Side-chain swaps in a minibinder against a putative sigma-54 modulation protein

Our target was a putative sigma-54 modulation protein from Flavobacteriaceae, possibly a single domain of it.

Target sequence: MHINIQFVKIKNSDALAEFINQQLEKLQNKYEWLIRAEVFIKWESQAIGKDKICEIELSAPGPRIYAEARADNFELAVKNTVAELEQQLKKRKAVFQNH

Starting binder: SPRARRLARRFFRALAAEDPRSAEDILEFVRSFIERVRRRRRGRRARGRLSAEEIAEEGARQFGRVLERHPDLSQFEAWIIFVRILRRVAAAQ

A model of the two together, with the target as the first chain:
């Protein structure tokens, strides 16, 4: 899976990028047919609490799979986004296996 | 078979045409996937007989025969089958 990470109007973080890659590699190991991931890391500096945002779009045959999450830190936002993506991927895989 | 080969080519062209995908995204996936499969088999047989390109070509040949026998597969079902074929061919090296 090709992973593209964009830090939207915030400073790049090699440590966070590595964490994102690790999380998505775990996902790819379960869903080897994933082609590409677009990751957007955002900060809402004006928000009070849960001001760290992760958005991820996965490319696969058929409709795109999208999730986003807000948290008090970026790592938690990433983990929550990936967890939501996995729930959607389980549904996609179940439809294939049931038919 | 020429028909099987034509069916595989048509499938990959259609897959690559879905925005934002391109033929390069599909090729990068295939190359990267083969490298991951071969890395897991290091220590047993670090060098396969076939190059990554040859593995991909054999995978596509086998996939084309599946498309020929199963013309009613959805794009998603066909892609999953291709990935499984590719893993099997890469692992045998």
């Amino acid at each position: 899976m090709h992973i593209n990470i964009q830090f939207v109007k915030i400073k790049n973080s090699d440590a966070l990028a590595e964490f994102i890659n690790q999380q998505l590699e775990k996902l790819q190991n379960k869903y080897e047919w994933l082609i590409r991931a677009e990751v957007f890391i955002k900060w809402e500096s004006q928000a009070i609490g849960k001001d760290k945002i992760c958005e991820i779009e996965l490319s696969a045959p058929g409709p795109r799979i999208y999730a986003e999450a807000r948290a008090d830190n970026f790592e938690l936002a990433v983990k929550n986004t990936v967890a939501e993506l996995e729930q959607q991927l389980k549904k996609r895989k179940a439809v294939f296996q049931n038919h | 078979s020429p028909r099987a080969r034509r069916l595989a080519r048509r499938f990959f062209r259609a897959l690559a045409a879905e925005d934002p995908r391109s033929a390069e995204d599909i090729l990068e996936f295939v190359r990267s996937f083969i490298e991951r499969v071969r890395r897991r088999r290091r220590g047993r047989r670090a060098r396969g007989r076939l190059s990554a390109e040859e593995i991909a070509e054999e995978g596509a040949r086998q996939f084309g025969r599946v498309l020929e026998r199963h013309p009613d597969l959805s794009q998603f079902e066909a892609w999953i089958i291709f990935v499984r074929i590719l893993r099997r061919v890469a692992a045998a090296q």

All the structures and binding outcomes here were predicted by computer, and none was measured.

1. The first trial, D19N/R21I/E77Q, was predicted to be advantageous. In a binder loop, Arg21 had hydrogen-bonded to the target's Ser59 and Ala60 backbone. Ile21 gave up those bonds but lay against target Ile35 and Ala60, a plausible match of nonpolar surfaces. Nearby, Asn19 gained a hydrogen bond to the backbone of target Gly62, while Gln77 in helix 4 touched target Phe96 just as the glutamate had. We could not divide the credit, and all three swaps went forward as the parent sequence.

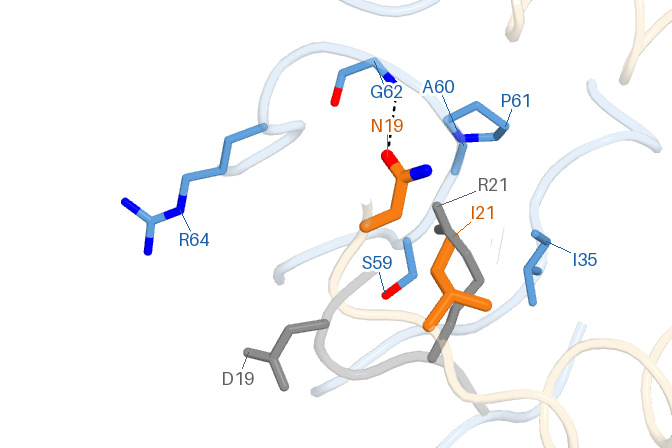
R21I and D19N near target Ile35, Ser59, Ala60, Pro61, Gly62 and Arg64, with old side chains gray, new ones orange and target residues blue. The close-ups each come from a single predicted structure, whose polar contacts are dashed; only those that persist from model to model count as bonds in the text.

2. L15V/R36K/F76M was predicted to be tolerated, with little change either way. Val15 in helix 1 still met target Pro61, and position 36 in helix 2 remained peripheral. In helix 4, Phe76 had contacted the target's Trp33, Pro61, Arg92 and Phe96, and methionine retained Trp33 and Arg92. Added contact from binder Ile21 and Trp79 may have made up the difference. The parent sequence stayed.

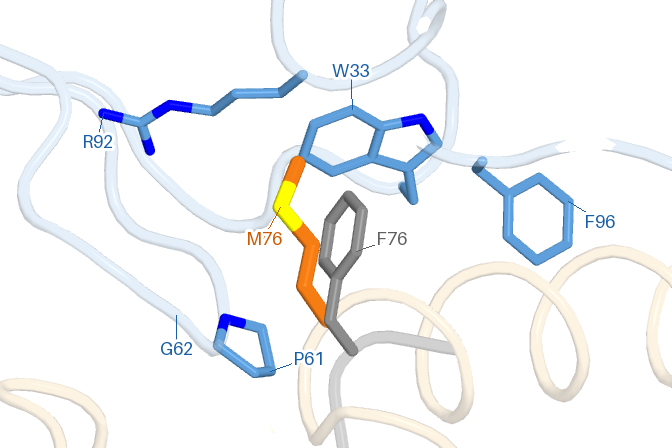
F76M beside target Trp33, Pro61, Gly62, Arg92 and Phe96.

3. With N19H/F33A/R84K, the modelled interface deteriorated. His19 did not reproduce the asparagine's bond to target Gly62, Ala33 in helix 2 was too short to reach target Glu32, and Lys84 in helix 4 lost the arginine's contact with target Phe96. Each swap removed something, so any of them could have contributed.

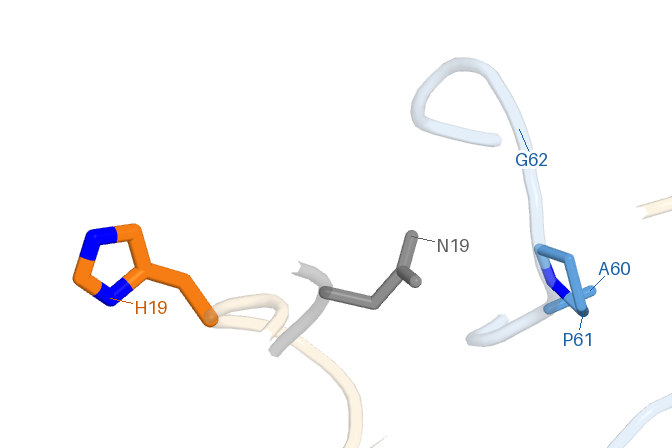
N19H beside target Ala60, Pro61 and Gly62.

4. R36K/V83A was predicted to bind more weakly. Lys36 only grazed the target, as the arginine had. Val83 in helix 4, however, had rested against target Trp33, and alanine lost that contact. Binder Phe33 also came away from target Glu32. Since R36K had been part of a tolerated set, the likelier cause was reduced nonpolar cover over the target's tryptophan.

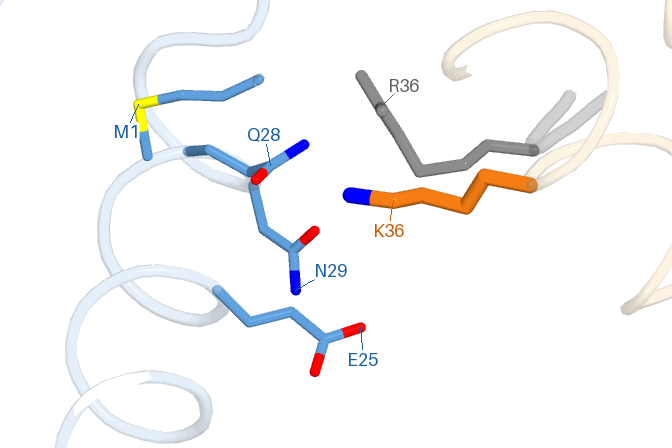
R36K near target Met1, Glu25, Gln28 and Asn29.

5. The predicted effect of I21Y/R36S/Q75F was strongly negative. Tyr21 left the target's Ile35 and Ala60 for its Arg36 and Ser59, making hydrogen bonds to target Glu57 and Ser59. Meanwhile, binder Asn19 lost its bond to target Gly62. Ser36 and Phe75 replaced residues that had hardly been engaged. My reading is that tyrosine's new bonds did not pay for disturbing the loop's fit.

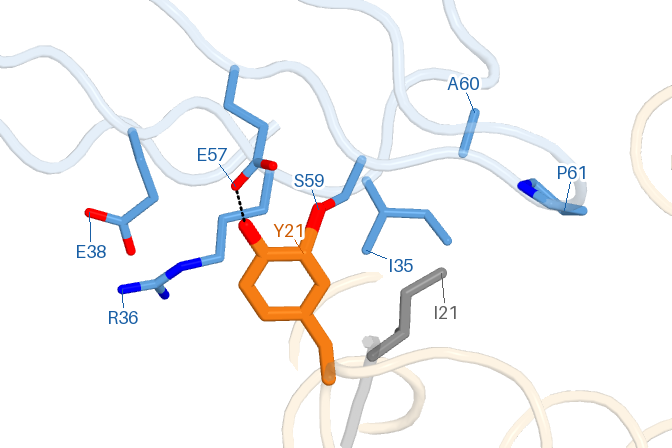
I21Y among target Ile35, Arg36, Glu57, Ser59, Ala60 and Pro61.

6. F29H/R36Y/Q77S was predicted to be damaging. Phe29 in helix 2 had spread across the target's Glu32, Trp33, Leu34 and Ile35. The smaller, more polar histidine hydrogen-bonded to the Leu34 backbone but kept its packing only with Ile35. Tyr36 added a hydrogen bond to target Asn29, Ser77 still touched target Phe96, and binder Arg40 lost its salt bridge to target Glu32. New hydrogen bonds apparently failed to offset the losses.

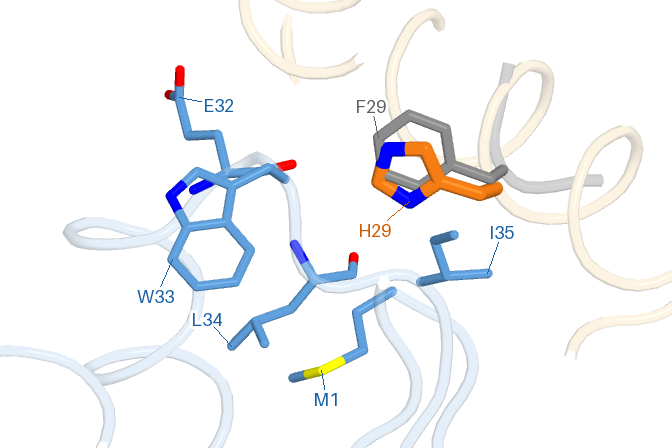
F29H beside target Met1, Glu32, Trp33, Leu34 and Ile35.

7. For I21W/F76T, predicted binding weakened. Trp21 kept the isoleucine's partners and added target Ser59 and Pro61, though binder Asn19 lost its bond to target Gly62. Thr76 surrendered the phenylalanine's broad contact, and binder Gln77 and Ile80 parted from target Phe96. Threonine was probably too small to hold this side of the interface, although the bulky tryptophan may have shared the blame.

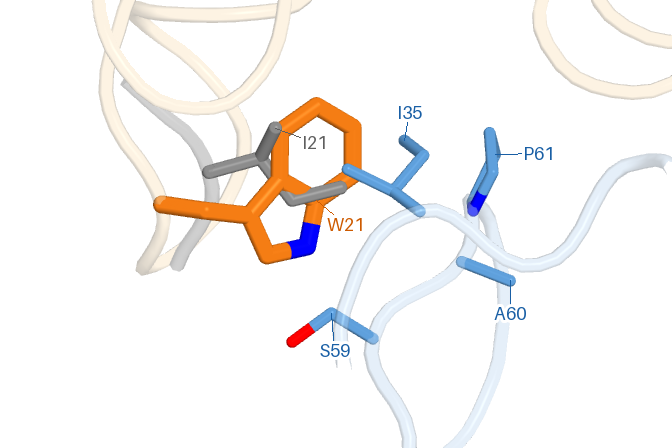
I21W beside target Ile35, Ser59, Ala60 and Pro61.

8. R40A/W79F/I80V was predicted to be severely damaging. The model could not place this binder reliably, so we knew only what had been there before. Arg40 had formed a salt bridge with target Glu32. In helix 4, Trp79 had hydrogen-bonded to the backbone of target Trp33 while contacting Ile35 and Pro61, and Ile80 had touched target Trp33 and Phe96. Alanine cannot make that bridge, nor phenylalanine that bond, but the cause remained open.

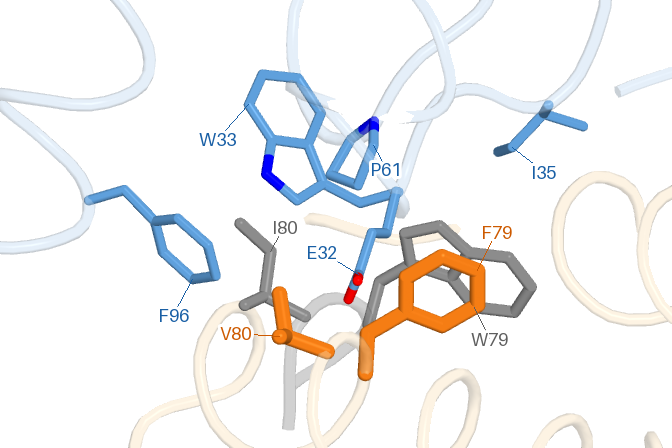
W79F and I80V near target Glu32, Trp33, Ile35, Pro61 and Phe96.

9. The modelled interface deteriorated sharply with F29I/W79F, again leaving no dependable binding arrangement. Both original rings had contacted target Ile35, from different helices. The replacements were still hydrophobic, which suggested that shape mattered as well as greasiness. W79F was shared with the previous trial, making it a suspect, but it was never tested alone.

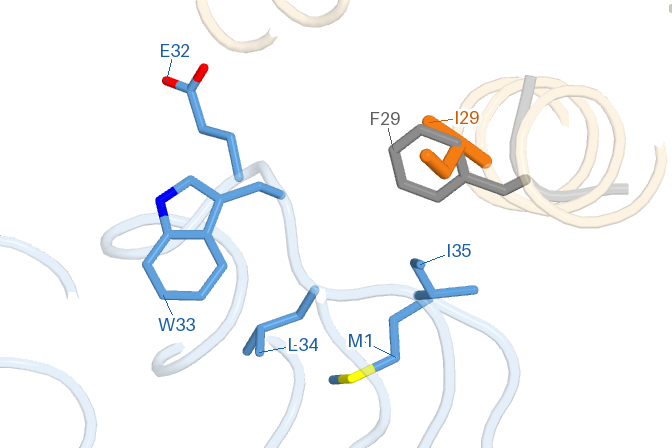
F29I near target Met1, Glu32, Trp33, Leu34 and Ile35.

10. P20D/Q75R/F76W/I80D had a negative predicted effect. Positions 20 and 75 contributed little before or after. Trp76 kept the target's Trp33, Pro61 and Phe96 but missed Arg92. Asp80 merely brushed target Trp33 and lost Phe96, as one might expect of a carboxylate facing aromatic rings. The binder's loop also loosened, with Asn19 leaving target Gly62 and Ile21 leaving target Ala60.

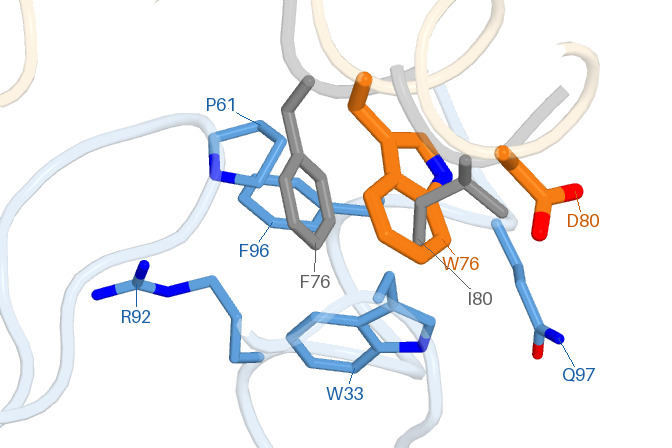
F76W and I80D near target Trp33, Pro61, Arg92 and Phe96.

11. L15N/F33L/R84E/R87A was predicted to bind far more weakly. None of the new residues held a lasting contact. The binder lost Leu15 against target Pro61, Phe33 against target Glu32, Arg84 against target Phe96, and the salt bridge from Arg87 to target Glu32. Removing two arginines and adding a glutamate also made helix 4 more negative, probably a poor match for that acidic target residue.

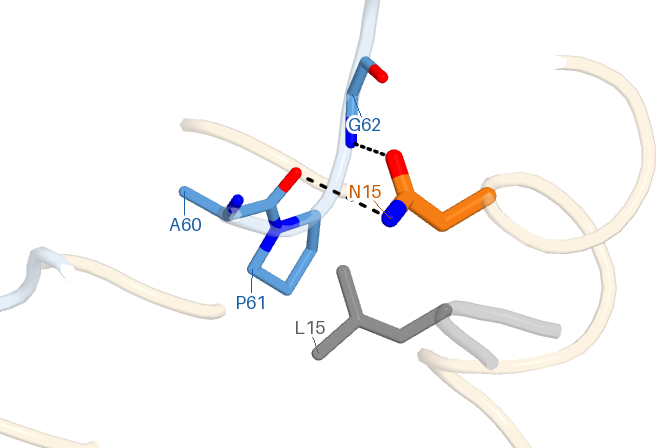
L15N near target Ala60, Pro61 and Gly62, with the old binder laid onto the new pose.

12. The modelled interface also deteriorated under F33M/R40V/F76Y/R84N. Tyr76 differed from phenylalanine by just a hydroxyl, yet retained only target Trp33, perhaps because that polar tip fitted poorly. Met33 scarcely reached target Glu32, and Asn84 lost target Phe96. Val40 could not form the salt bridge to target Glu32, although binder Arg36 took over that role.

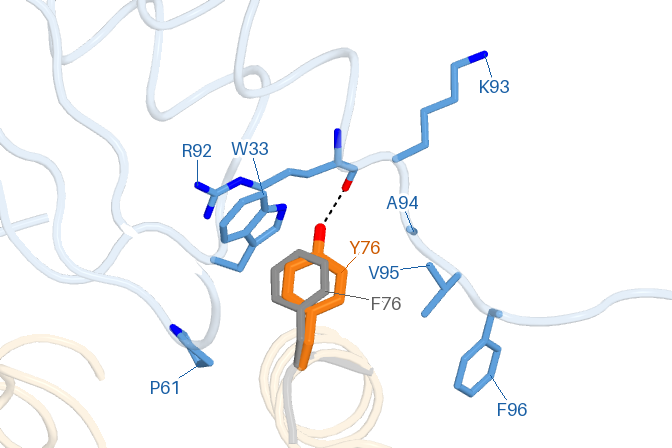
F76Y near target Trp33, Pro61, Arg92 and Phe96.

13. L15V/D25Y/F76Y/R87N had a large negative predicted effect, and no trustworthy complex emerged. L15V had appeared in a tolerated set, which pointed toward the others. Tyr25 put a large ring in helix 2 where aspartate had skimmed the target's Ile35 and Arg36, Tyr76 altered a broad aromatic contact, and Asn87 removed the charge paired with target Glu32. We could not separate their effects.

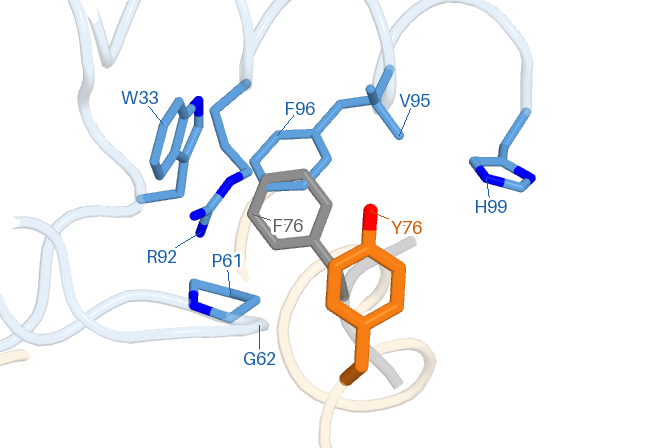
F76Y near target Trp33, Pro61, Gly62, Arg92 and Phe96.

14. L15V/D25F/F29Y/F33W was predicted to be highly damaging. Besides trimming Leu15 next to target Pro61, it enlarged three residues along the face of helix 2 that met the target's Glu32 to Arg36. Crowding was a reasonable guess, but the binder's placement was too uncertain for contacts to confirm it.

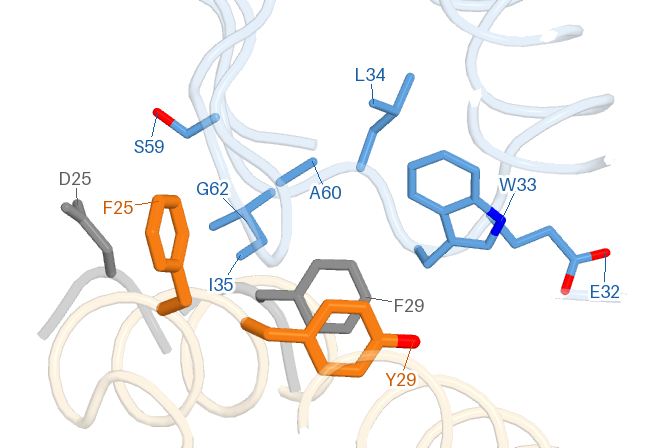
F29Y and D25F near target Glu32, Trp33, Leu34, Ile35 and Ser59.

15. With F33T/R65E/W79L/I80V, the modelled interface improved. Leu79 gave up tryptophan's backbone hydrogen bond but nestled against the target's Trp33, Ile35 and Pro61. Thr33 and Val80 made only light contact, and position 65 in helix 3 remained off the interface. The binder's loop gained, with Asn19 meeting target Pro61 and Pro20 lying against target Arg64 and hydrogen-bonding to it through the backbone. Binder Leu15, Arg40 and Gln77 lost contacts.

Smaller side chains may have let the binder settle differently. Evidently, neither I80V nor the loss of Trp79's bond was enough to ruin every design, whatever had happened in trials 8 and 9. This variant became the parent sequence.

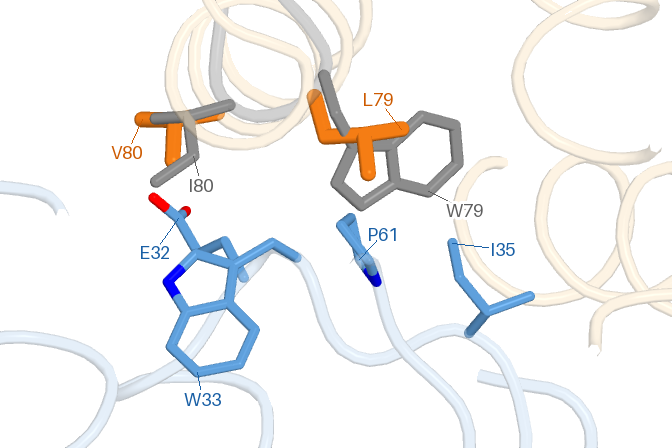
W79L and I80V near target Glu32, Trp33, Ile35 and Pro61, with the old binder laid onto the new pose.

16. L15E/I21V/V80I/R87L was predicted to bind much more weakly. The binder shifted on the target. Ile80 and Leu87 found nonpolar contact with target Phe96, but Leu87 could not keep the salt bridge to target Glu32, which binder Arg40 picked up. Glu15 made no stable contact, Val21 lost target Ala60, and the loop's recent gains at target Pro61 and Arg64 largely vanished. Extra packing from helix 4 seemed a poor exchange for the loop's grip.

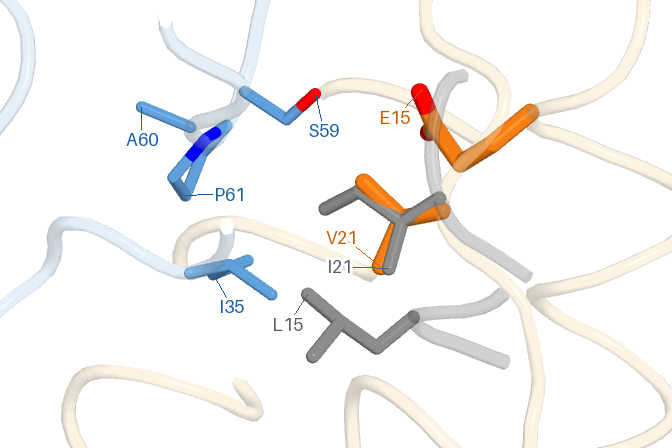
I21V and L15E near target Ile35, Ser59, Ala60 and Pro61.

17. The predicted effect of R36W/A56G was positive. Binder Arg36 had hydrogen-bonded to target Gln28, whereas Trp36 lay against Glu25 in the same target helix. Binder Ser32 moved from the backbone of target Met1 to hydrogen-bond and pack with His2, and Ile21 added target Pro61, although Phe29 lost target Leu34. The broad indole was the more obvious contributor, but Gly56, away from the interface in helix 3, could have acted indirectly. Both swaps entered the parent sequence.

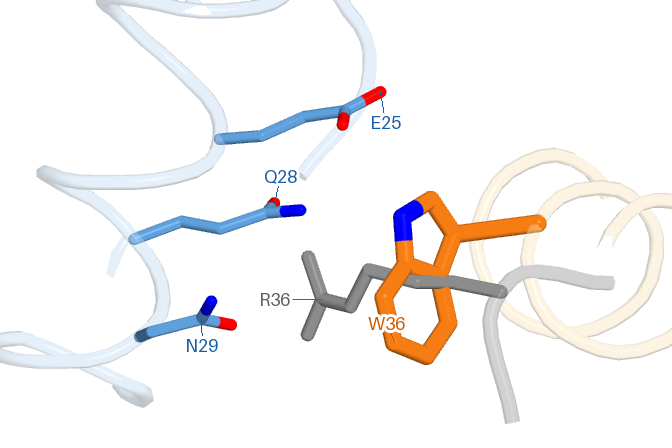
R36W beside target Glu25, Gln28 and Asn29.

18. F76S/R87F was predicted to be very damaging, and yielded no credible docked structure. Serine removed the ring that had contacted the target's Trp33, Pro61, Arg92 and Phe96. Arg87 had by then been only lightly engaged, near target Gln28, Asn29 and Glu32. That made Phe76 the likelier loss, though removing a positive charge near the glutamate could also have mattered.

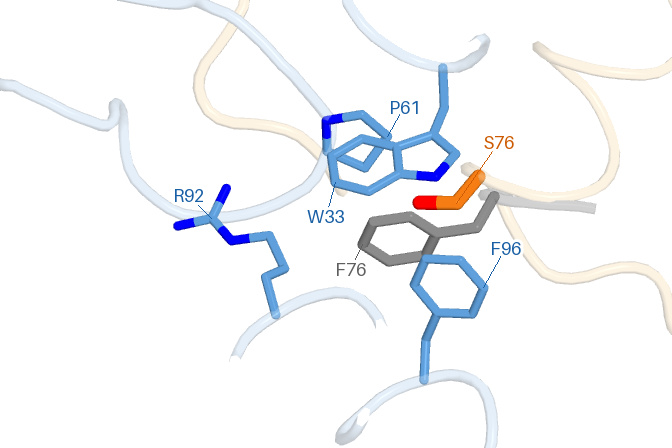
F76S near target Trp33, Pro61, Arg92 and Phe96, with the variant laid onto the earlier design's pose.

The best design overall came from trial 17 and carried D19N/R21I/F33T/R36W/A56G/R65E/E77Q/W79L/I80V. It was predicted to bind far more tightly than the starting binder, and its interface was modelled with confidence.

Final binder: SPRARRLARRFFRALAAENPISAEDILEFVRSTIEWVRRRRRGRRARGRLSAEEIGEEGARQFGEVLERHPDLSQFQALVIFVRILRRVAAAQ

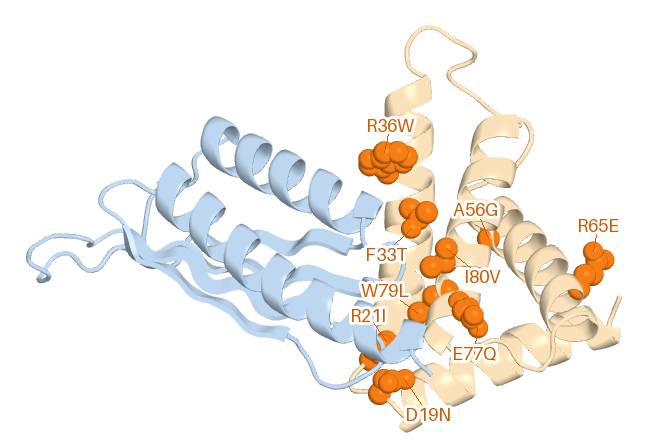
The final complex, with the target pale blue, the binder pale orange and side chains that differ from the start as orange spheres.

So what did this target want? Since swaps always came in groups, the lessons were inferences. The predictions favored well-fitted nonpolar cover over the target's Trp33, Ile35, Pro61 and Phe96. On the binder, that meant phenylalanine at 76, with methionine tolerated, along with leucine at 79, isoleucine at 21 and phenylalanine at 29. Valine at 83 also appeared worth keeping.

Around that core, the predictions favored binder Asn19 and Pro20 holding the target's loop at Gly62 and Arg64. Helix 2 contributed acidic Asp25 and Glu28 against target Arg36, a small polar Ser32 against target His2, and a broad Trp36 against target Glu25. A positive partner for target Glu32 was a recurring feature, finally supplied by binder Arg84.

The predictions argued against sets that put small polar residues, tyrosine or tryptophan at binder position 76, large rings at 21 or 25, phenylalanine at 79, or polar and acidic residues at 15 and 80. Every set that replaced Phe29 or Arg87 also fared worse. Above all, they favored keeping the nonpolar core and the loop's fit intact over trading either for an extra hydrogen bond.